Shaping a nanobody against a DUF2849 protein

The starting design is a nanobody (VHH) set against a DUF2849 domain-containing protein from Pseudomonadota. Every structure and every change in binding described here comes from computation, not from measurement.

Target sequence: MAQQNHGPQMLTANRLRDGDVLYRKGSGWVLALAEGDVYADQASADAALAAAQAETVRNEFVAPYLFEVRVANGVITPVKEREIIRAAGPTVRADLGKQAGMVNV

Starting design: QVQLQESGGGLVQAGGSLRLSCAASGSISSLYILGWYRQAPGKQRELVAVIVEEFGQYADSVKGRFTISRDNAKNTVYLQMDSLRPEDTAVYYCNADADPYSIDEYWGQGTQVTVSS

Backbone model:
Amino acid sequence: MAQQNHGPQMLTANRLRDGDVLYRKGSGWVLALAEGDVYADQASADAALAAAQAETVRNEFVAPYLFEVRVANGVITPVKEREIIRAAGPTVRADLGKQAGMVNV
Amino acid sequence: QVQLQESGGGLVQAGGSLRLSCAASGSISSLYILGWYRQAPGKQRELVAVIVEEFGQYADSVKGRFTISRDNAKNTVYLQMDSLRPEDTAVYYCNADADPYSIDEYWGQGTQVTVSS
């Protein structure tokens, strides 16, 4: 049984066409973490995740998941370092060889 | 549950290469976030690379030299490390999240990488 998260959360995914990191806002996505919705309770976070998971069938984004943030003085900061690095970009496709420097634009 | 075991560490000269492997005891295709971290003596553990599906992100200190990848058929995550420097000397840890709620997190035991000048 999964343990309940206890802090504010956001929802992220990767855009399928170029791998850019996305953040959930309403029923859409934004590129900047600062513009994304913050879910204050687990029920709203879970509902957002379930909706995004159902939308993956449209092949526009992949791998939606929730992550914890801290909000202080109007600034949203991810708790885990990996989410900070993802928010800073850029994304590199690992399946395009060493360095994955060949990005399809 | 998932158990992670790193391998491929060792002693290498500066400028050389190593490939680390992280074998999972379950299917890594159900794992959402896979990553490599490292910890040098007296330093805090730091993220080196993360992969979600086929999309990788890297710490600035390793961009252009390290490549993260996964092979779901072998339940294995790799870190290809090229152009190694003495500053890359550390214990390298594999890390994985098992679900999109980021509740279940798994760590390997670590593998030592030592880069000599």
């Amino acid at each position: 049984m999964a343990q309940q998260n206890h802090g504010p959360q956001m929802l992220t995914a990767n855009r399928l066409r170029d791998g850019d990191v996305l953040y959930r806002k309403g029923s859409g996505w934004v590129l900047a973490l600062a513009e994304g919705d913050v879910y204050a309770d687990q029920a709203s976070a879970d509902a957002a995740l379930a909706a995004a998971q159902a939308e993956t069938v449209r092949n526009e984004f992949v791998a939606p998941y929730l992550f914890e943030v801290r909000v202080a003085n109007g600034v949203i900061t991810p708790v885990k370092e990996r989410e900070i690095i993802r928010a800073a970009g850029p994304t590199v496709r690992a399946d395009l060889g060493k360095q994955a420097g060949m990005v399809n634009v | 549950q998932v158990q992670l075991q790193e391998s491929g560490g060792g002693l290498v000269q500066a400028g050389g290469s190593l490939r680390l492997s992280c074998a999972a005891s379950g299917s890594i295709s159900s794992l959402y976030i896979l990553g490599w971290y490292r910890q040098a003596p007296g330093k805090q553990r730091e993220l080196v690379a993360v992969i979600v599906e086929e999309f990788g992100q890297y710490a600035d200190s390793v961009k252009g030299r390290f490549t993260i990848s996964r092979d779901n058929a072998k339940n294995t995550v790799y870190l290809q490390m090229d152009s190694l420097r003495p500053e890359d000397t550390a214990v390298y840890y594999c890390n994985a999240d098992a679900d999109p709620y980021s509740i279940d997190e798994y760590w390997g035991q670590g593998t030592q990488v030592t880069v000599s000048s």

Residues are numbered sequentially along each chain, not by an antibody scheme. In CDR1, Tyr32 and Ile33 rest against the target's Tyr65. In CDR2, Phe55 lies against target Asn14, Gly19, Val62, Thr91 and Arg93, while Glu54 and Gly56 make backbone hydrogen bonds with target Ala94 and Val92. Framework Leu47 meets the target helix carrying Glu81, Arg82 and Ile85. In CDR3, Asp97 forms salt bridges with target Lys80 and Arg82, and Pro100 bonds backbone to backbone with target Leu66. This design is the current lead until a candidate outdoes it.

1. What happens with V52G in CDR2 and P100I in CDR3? Result: The candidate is predicted to bind far worse, so the starting design stays. Val52 and Pro100 both lean on target Tyr65. Glycine removes a side chain and isoleucine removes proline's backbone restraint, which may loosen that patch, but no reliable pose emerges to confirm it.

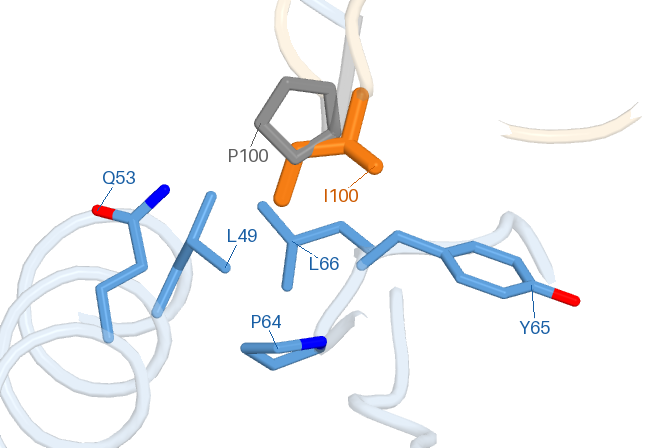
P100I laid onto the earlier pose near target Leu49, Tyr65 and Leu66, with the old side chain gray, the new one orange and target residues blue. Throughout, dashed lines are the polar contacts of just the one model drawn; the text counts only contacts that most of the models share.

2. How does P100I fare alongside F55I in CDR2? Result: Again the swaps are expected to reduce affinity greatly, and they are dropped. The model cannot place this binder with confidence. Isoleucine may cover less of the target than Phe55's broad ring does, although P100I, shared with the previous candidate, could also be responsible.

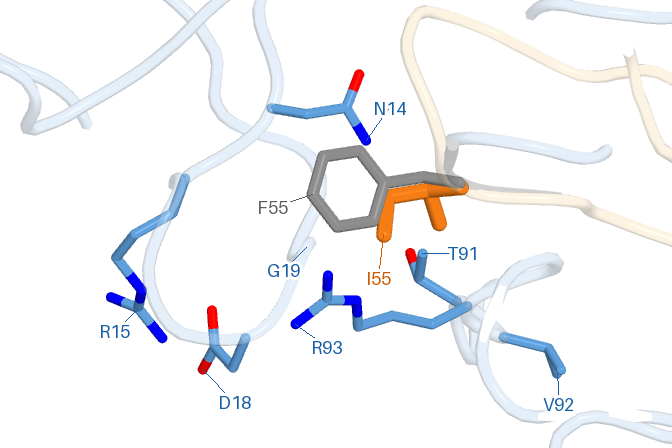
F55I laid onto the earlier pose near target Asn14, Gly19, Thr91 and Arg93.

3. What about Q57N in CDR2 with Y101R in CDR3? Result: This candidate is predicted to bind better and becomes the current lead. Asn57 keeps Gln57's contact with target Arg86 but, in this model, loses the hydrogen bond to Thr91. Tyr101 lay against target Leu49 and Leu66, whereas Arg101 only grazes them and Asp46. A positive charge near that aspartate may help, but these contacts do not clearly explain the gain.

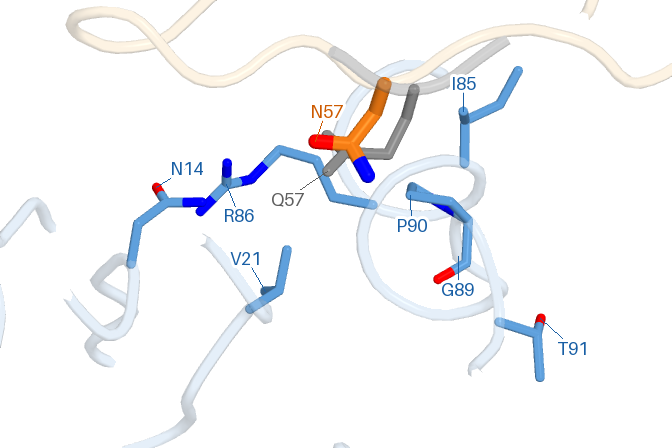
Q57N with target Arg86, Pro90 and Thr91.

4. Suppose CDR1 takes S30T while CDR3 takes D97E and P100R? Result: Predicted binding is about the same, and the current lead stands. Binder position 30 has no lasting target contact either way, and Glu97 keeps the salt bridges to target Lys80 and Arg82. Arg100 retains proline's contacts, adds target Leu49 and Gln53, and hydrogen-bonds to the backbone of Pro64. More contacts need not mean a better design.

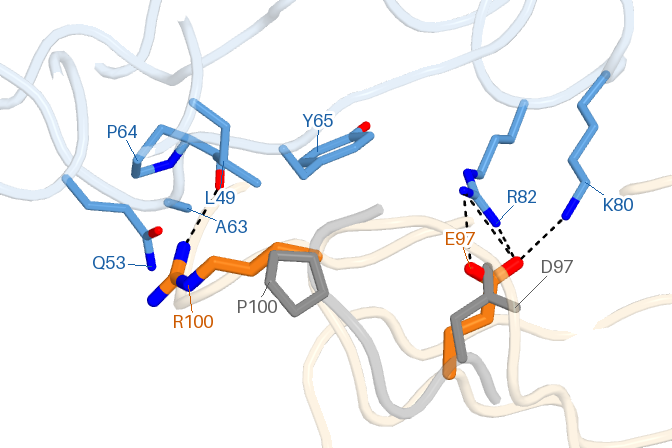
P100R and D97E with target Leu49, Gln53, Tyr65, Lys80 and Arg82.

5. And D97E with P100R, leaving Ser30 alone? Result: Affinity is expected to stay essentially unchanged, so neither swap is kept. Glu97 and Arg100 make the same contacts as in the previous candidate. The comparison suggests that S30T matters little in this setting.

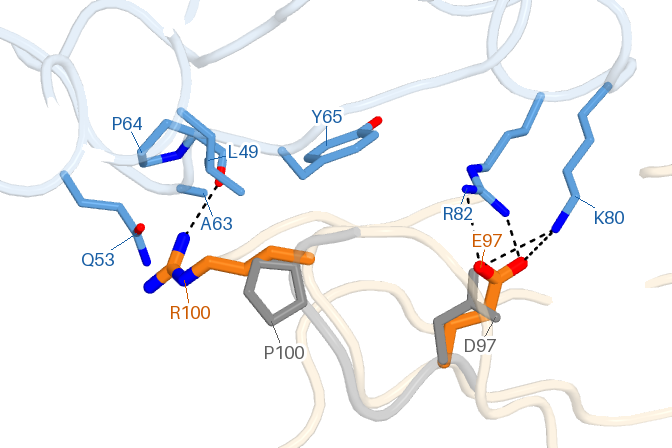
P100R and D97E with target Pro64, Tyr65, Lys80 and Arg82.

6. How does CDR2 respond to E53Q and F55Y? Result: The pair is predicted to bind worse and is set aside. Gln53 of the binder touches target Val62 and Ala63, just as glutamate did. Tyr55 keeps the ring's contacts, adds target Thr91 and Arg93, and hydrogen-bonds to the backbone of Leu16. The contacts do not explain the decline; burying a hydroxyl or losing a negative charge might.

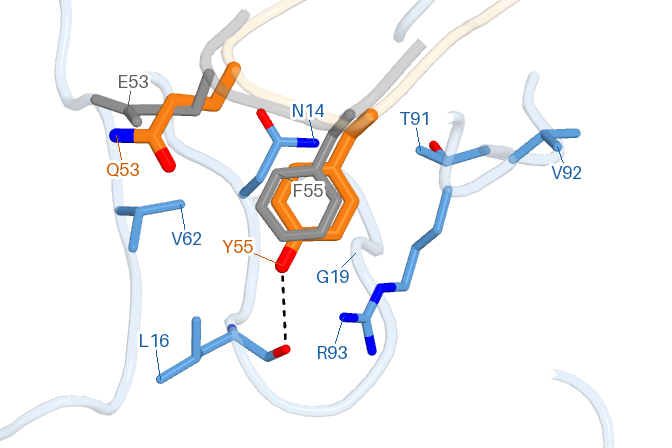
F55Y and E53Q with target Asn14, Leu16, Gly19 and Val62.

7. What comes of L31F in CDR1 with P100R and S102G in CDR3? Result: Together they are expected to enhance affinity, and all three enter the current lead. Leu31 had no stable contact, but Phe31 reaches target Ala63 and Tyr65. Arg100 again extends to target Leu49, Gln53 and Pro64. Gly102 gives up serine's hydrogen bonds to target Leu66 and Arg82. The added aromatic contact is a plausible contributor, though no swap is tested alone.

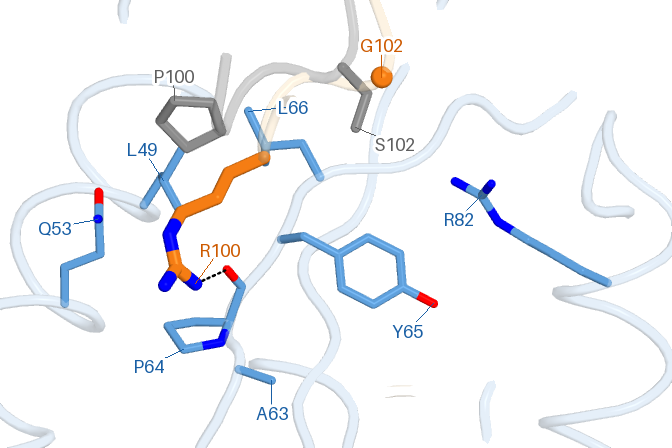
P100R and S102G with target Leu49, Gln53, Tyr65, Leu66 and Arg82.

8. Now take S30T, E53D and D97E, one in each CDR: what follows? Result: The candidate is predicted to bind worse, leaving the current lead in place. Thr30 stays clear of the target, Asp53 still touches target Val62, and Glu97 keeps both salt bridges. Elsewhere, Phe31 loses target Ala63 and Tyr65, and Glu54 loses its salt bridge to target Arg93. These conservative swaps may cost something indirectly.

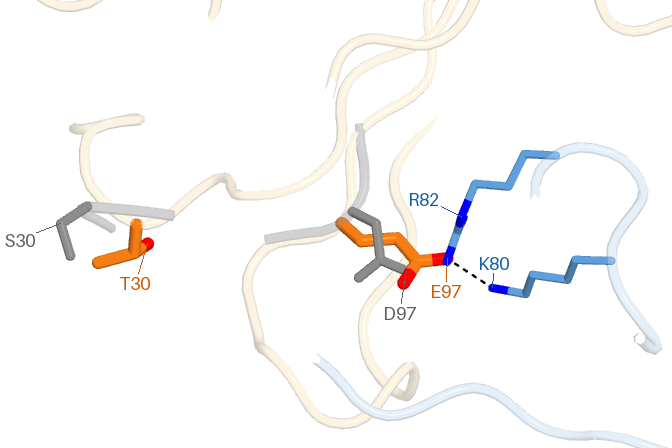
D97E and S30T with target Lys80 and Arg82.

9. What if CDR2 receives E54G, F55E and N57R? Result: A large drop in affinity is expected, and none is retained. No dependable pose is found. In the current lead, Glu54 pairs with target Arg93, Phe55 covers target Asn14 and Gly19, and Asn57 hydrogen-bonds to target Thr91 and the backbone of Pro90. Changing charge and shape at all three positions probably disrupts the loop's fit.

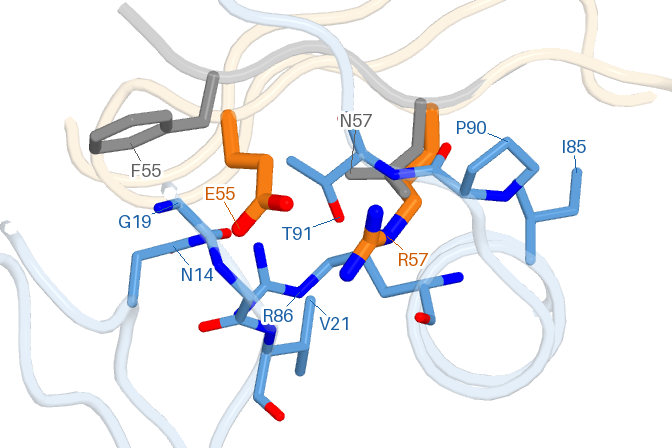
N57R and F55E laid onto the earlier pose near target Asn14, Gly19, Arg86 and Thr91.

10. How do E53D and D97E fare with A98L in CDR3? Result: This combination is predicted to bind better and becomes the current lead. Asp53 keeps target Val62, Glu97 keeps target Lys80 and Arg82, and Glu54 again loses its salt bridge. Leu98, like alanine, makes no lasting target contact. Candidate 8 differs only in having S30T instead of A98L, so leucine may help by supporting the loop, but the contacts do not show how.

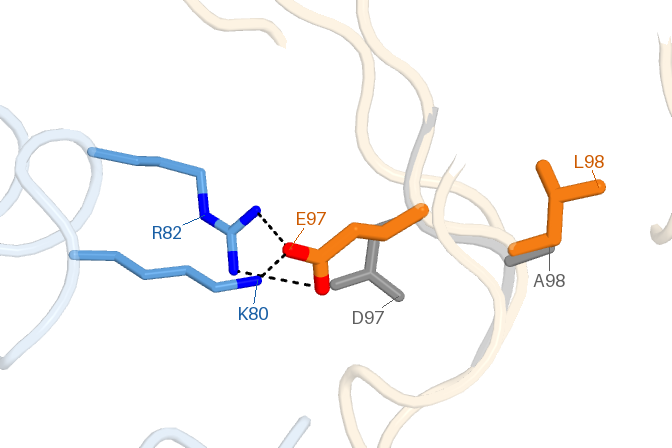
D97E and A98L with target Lys80 and Arg82.

11. What do V52Y and G56A in CDR2 do with R100T in CDR3? Result: They are expected to reduce affinity sharply and are not kept. The pose shifts. Tyr52 hydrogen-bonds to target Arg86 but leaves Tyr65, as do the binder's Phe31 and Ile33. Ala56 preserves the backbone bond to target Val92. Thr100 still touches target Tyr65 but loses Leu49, Gln53, Pro64 and Leu66. New contacts elsewhere apparently cannot offset these losses.

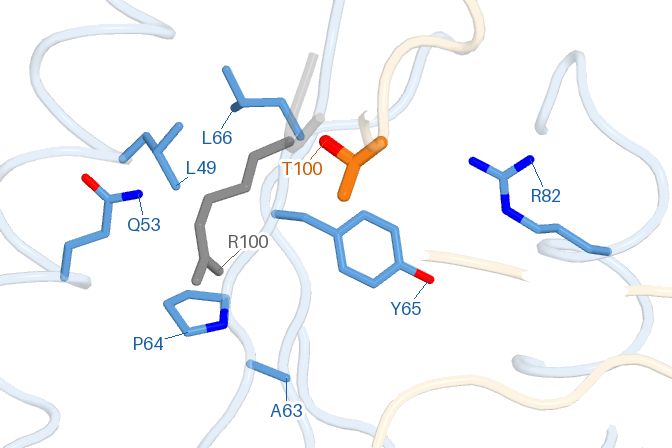
R100T with target Leu49, Gln53, Tyr65, Leu66 and Arg82.

12. Where do V52I, F55S and R100H take the design? Result: It is predicted to bind far worse, and the current lead holds. Ile52 keeps valine's contacts with target Tyr65 and Arg86. Ser55 hydrogen-bonds to the backbone of target Gly19 but abandons the rest of the ring's patch, and His100 retains only target Tyr65, which Phe31 loses. Reduced coverage in all three loops is a likely cause.

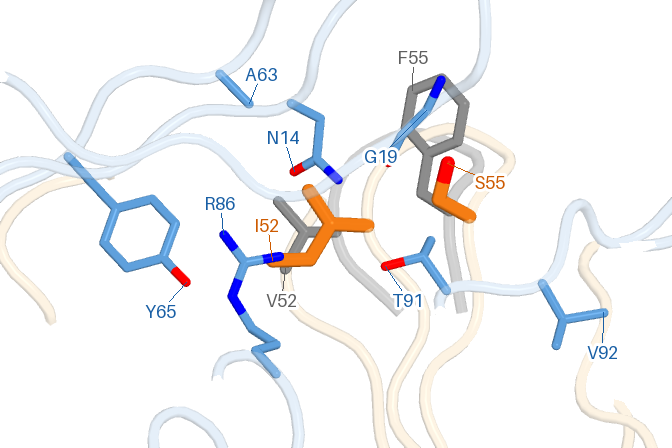
F55S and V52I with target Asn14, Gly19, Tyr65 and Arg86.

13. What about Y58F in CDR2 with R101Y, restoring the original CDR3 tyrosine? Result: Affinity is expected to fall steeply, so both are rejected. Phe58 rests on target Val92 as tyrosine did. In the current lead, Arg101 forms a salt bridge with target Asp46 and touches Leu49; Tyr101 merely brushes Asp46. Phe31 also loses its contacts, and Arg100 loses target Gln53. With candidate 3, this suggests a preference for arginine, though neither isolates it.

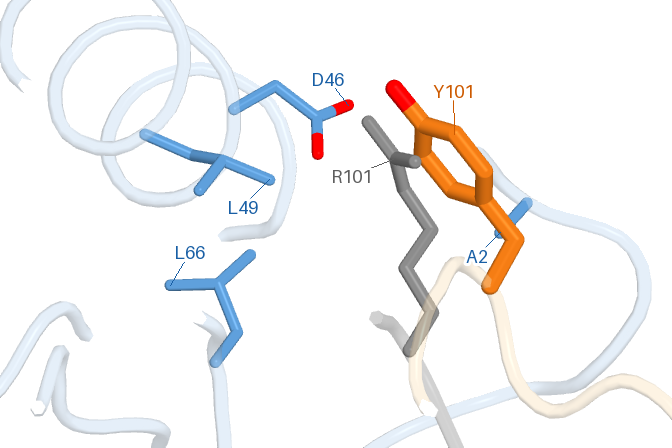
R101Y with target Asp46, Leu49 and Leu66.

14. How does CDR2 take D53L and Y58W? Result: The candidate is predicted to bind much worse and goes no further. Asp53 and Tyr58 touched target Val62 and Val92, so greasier side chains might seem suitable, yet no trustworthy pose results. Tryptophan's bulk or the lost charge could be responsible.

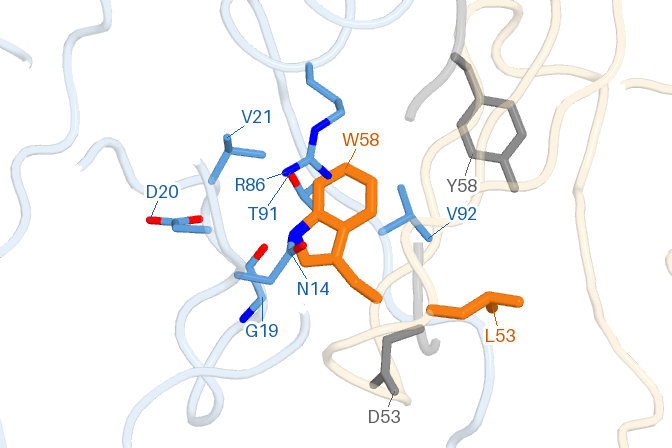
Y58W and D53L laid onto the earlier pose near target Arg86, Thr91 and Val92.

15. What follows from F31M, N57R and E97D, one per CDR? Result: These swaps are expected to reduce affinity greatly, and the current lead remains. In a shifted pose, Met31 loses the ring's contacts with target Ala63 and Tyr65, and Asp97 bridges to target Arg82 but not Lys80. Arg57 hydrogen-bonds to the backbone of target Gly89 and Pro90 instead of Pro90 and Thr91, while Tyr58 leaves target Val92. Arginine may be too long here.

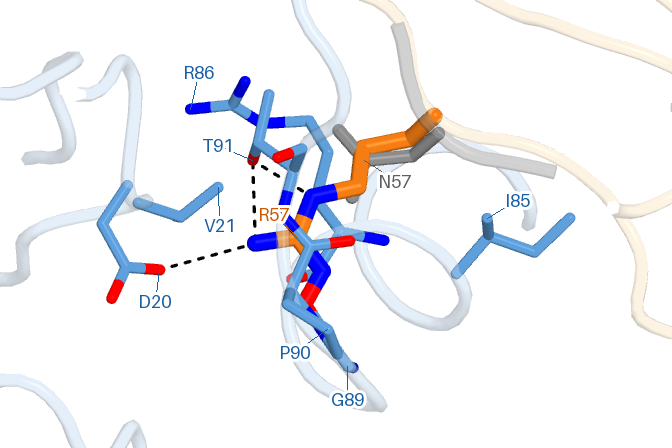
N57R with target Arg86, Gly89, Pro90 and Thr91.

16. Suppose CDR2 takes F55D, G56R and Y58D? Result: The candidate is predicted to bind far worse and is discarded. It adopts a different pose in which none of the three holds a target contact. Phe55's patch is vacated, and both Gly56's backbone bond and Tyr58's contact with target Val92 disappear. Charged side chains seem poor substitutes in this close-fitting stretch.

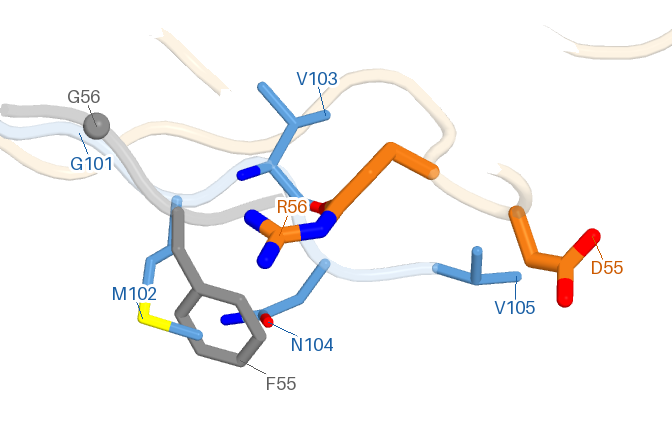
F55D and G56R, with the old binder laid onto the new pose, near target Met102, Val103 and Asn104.

17. And F31W, G56S and E97K, spread across the CDRs? Result: A large reduction in affinity is expected, and the swaps are left out. The binder sits differently: Trp31 moves to target Arg82 and Ile85, Ser56 loses the bond to target Val92 and only skims Val62, and Lys97 lies by target Asp18. Repulsion from target Lys80 and Arg82 plausibly disfavors lysine in the old pose.

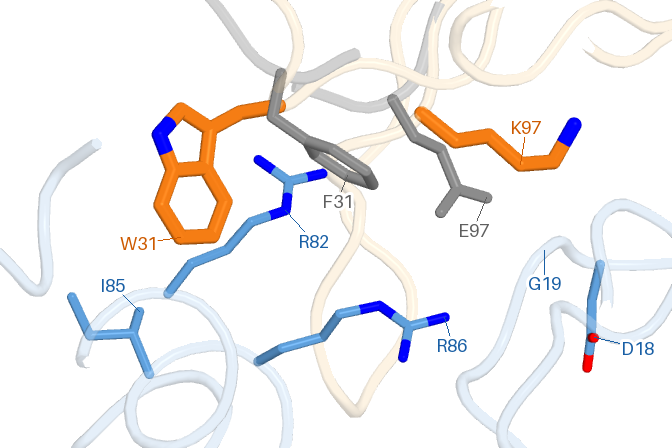
F31W and E97K, with the old binder laid onto the new pose, near target Asp18, Arg82 and Ile85.

The best design is candidate 10, which carries L31F, E53D, Q57N, D97E, A98L, P100R, Y101R and S102G. It is predicted to bind far better than the starting design, with a confidently modelled interface.

Final design: QVQLQESGGGLVQAGGSLRLSCAASGSISSFYILGWYRQAPGKQRELVAVIVDEFGNYADSVKGRFTISRDNAKNTVYLQMDSLRPEDTAVYYCNAELDRRGIDEYWGQGTQVTVSS

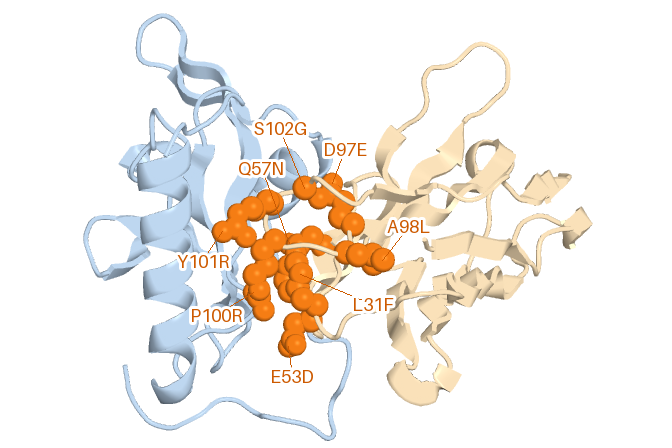
The whole final complex, with the target pale blue, the binder pale orange and side chains that differ from the start as orange spheres.

What does this target want from a binder? The predictions favor nonpolar cover for its Tyr65, supplied by Phe31, Ile33 and Val52, with Leu47 and Val50 against its Arg82 helix. In CDR2 they favor phenylalanine at 55, glycine at 56, a compact amide at 57 and tyrosine at 58, fitted along the target loop from Pro90 to Ala94. In CDR3 they favor an acid at 97 facing target Lys80 and Arg82, and arginine at 101 facing target Asp46. Arginine at 100 keeps the backbone bond to target Leu66 while reaching Leu49 and Gln53.

The predictions disfavor candidates that shrink or charge position 55, enlarge 56, put arginine at 57, reverse the charge at 97, or place isoleucine, threonine or histidine at 100. Because every candidate combines swaps, these preferences are inferences from patterns. Overall, they favor keeping the CDR2 fit and both charged pairings intact over simply adding contacts.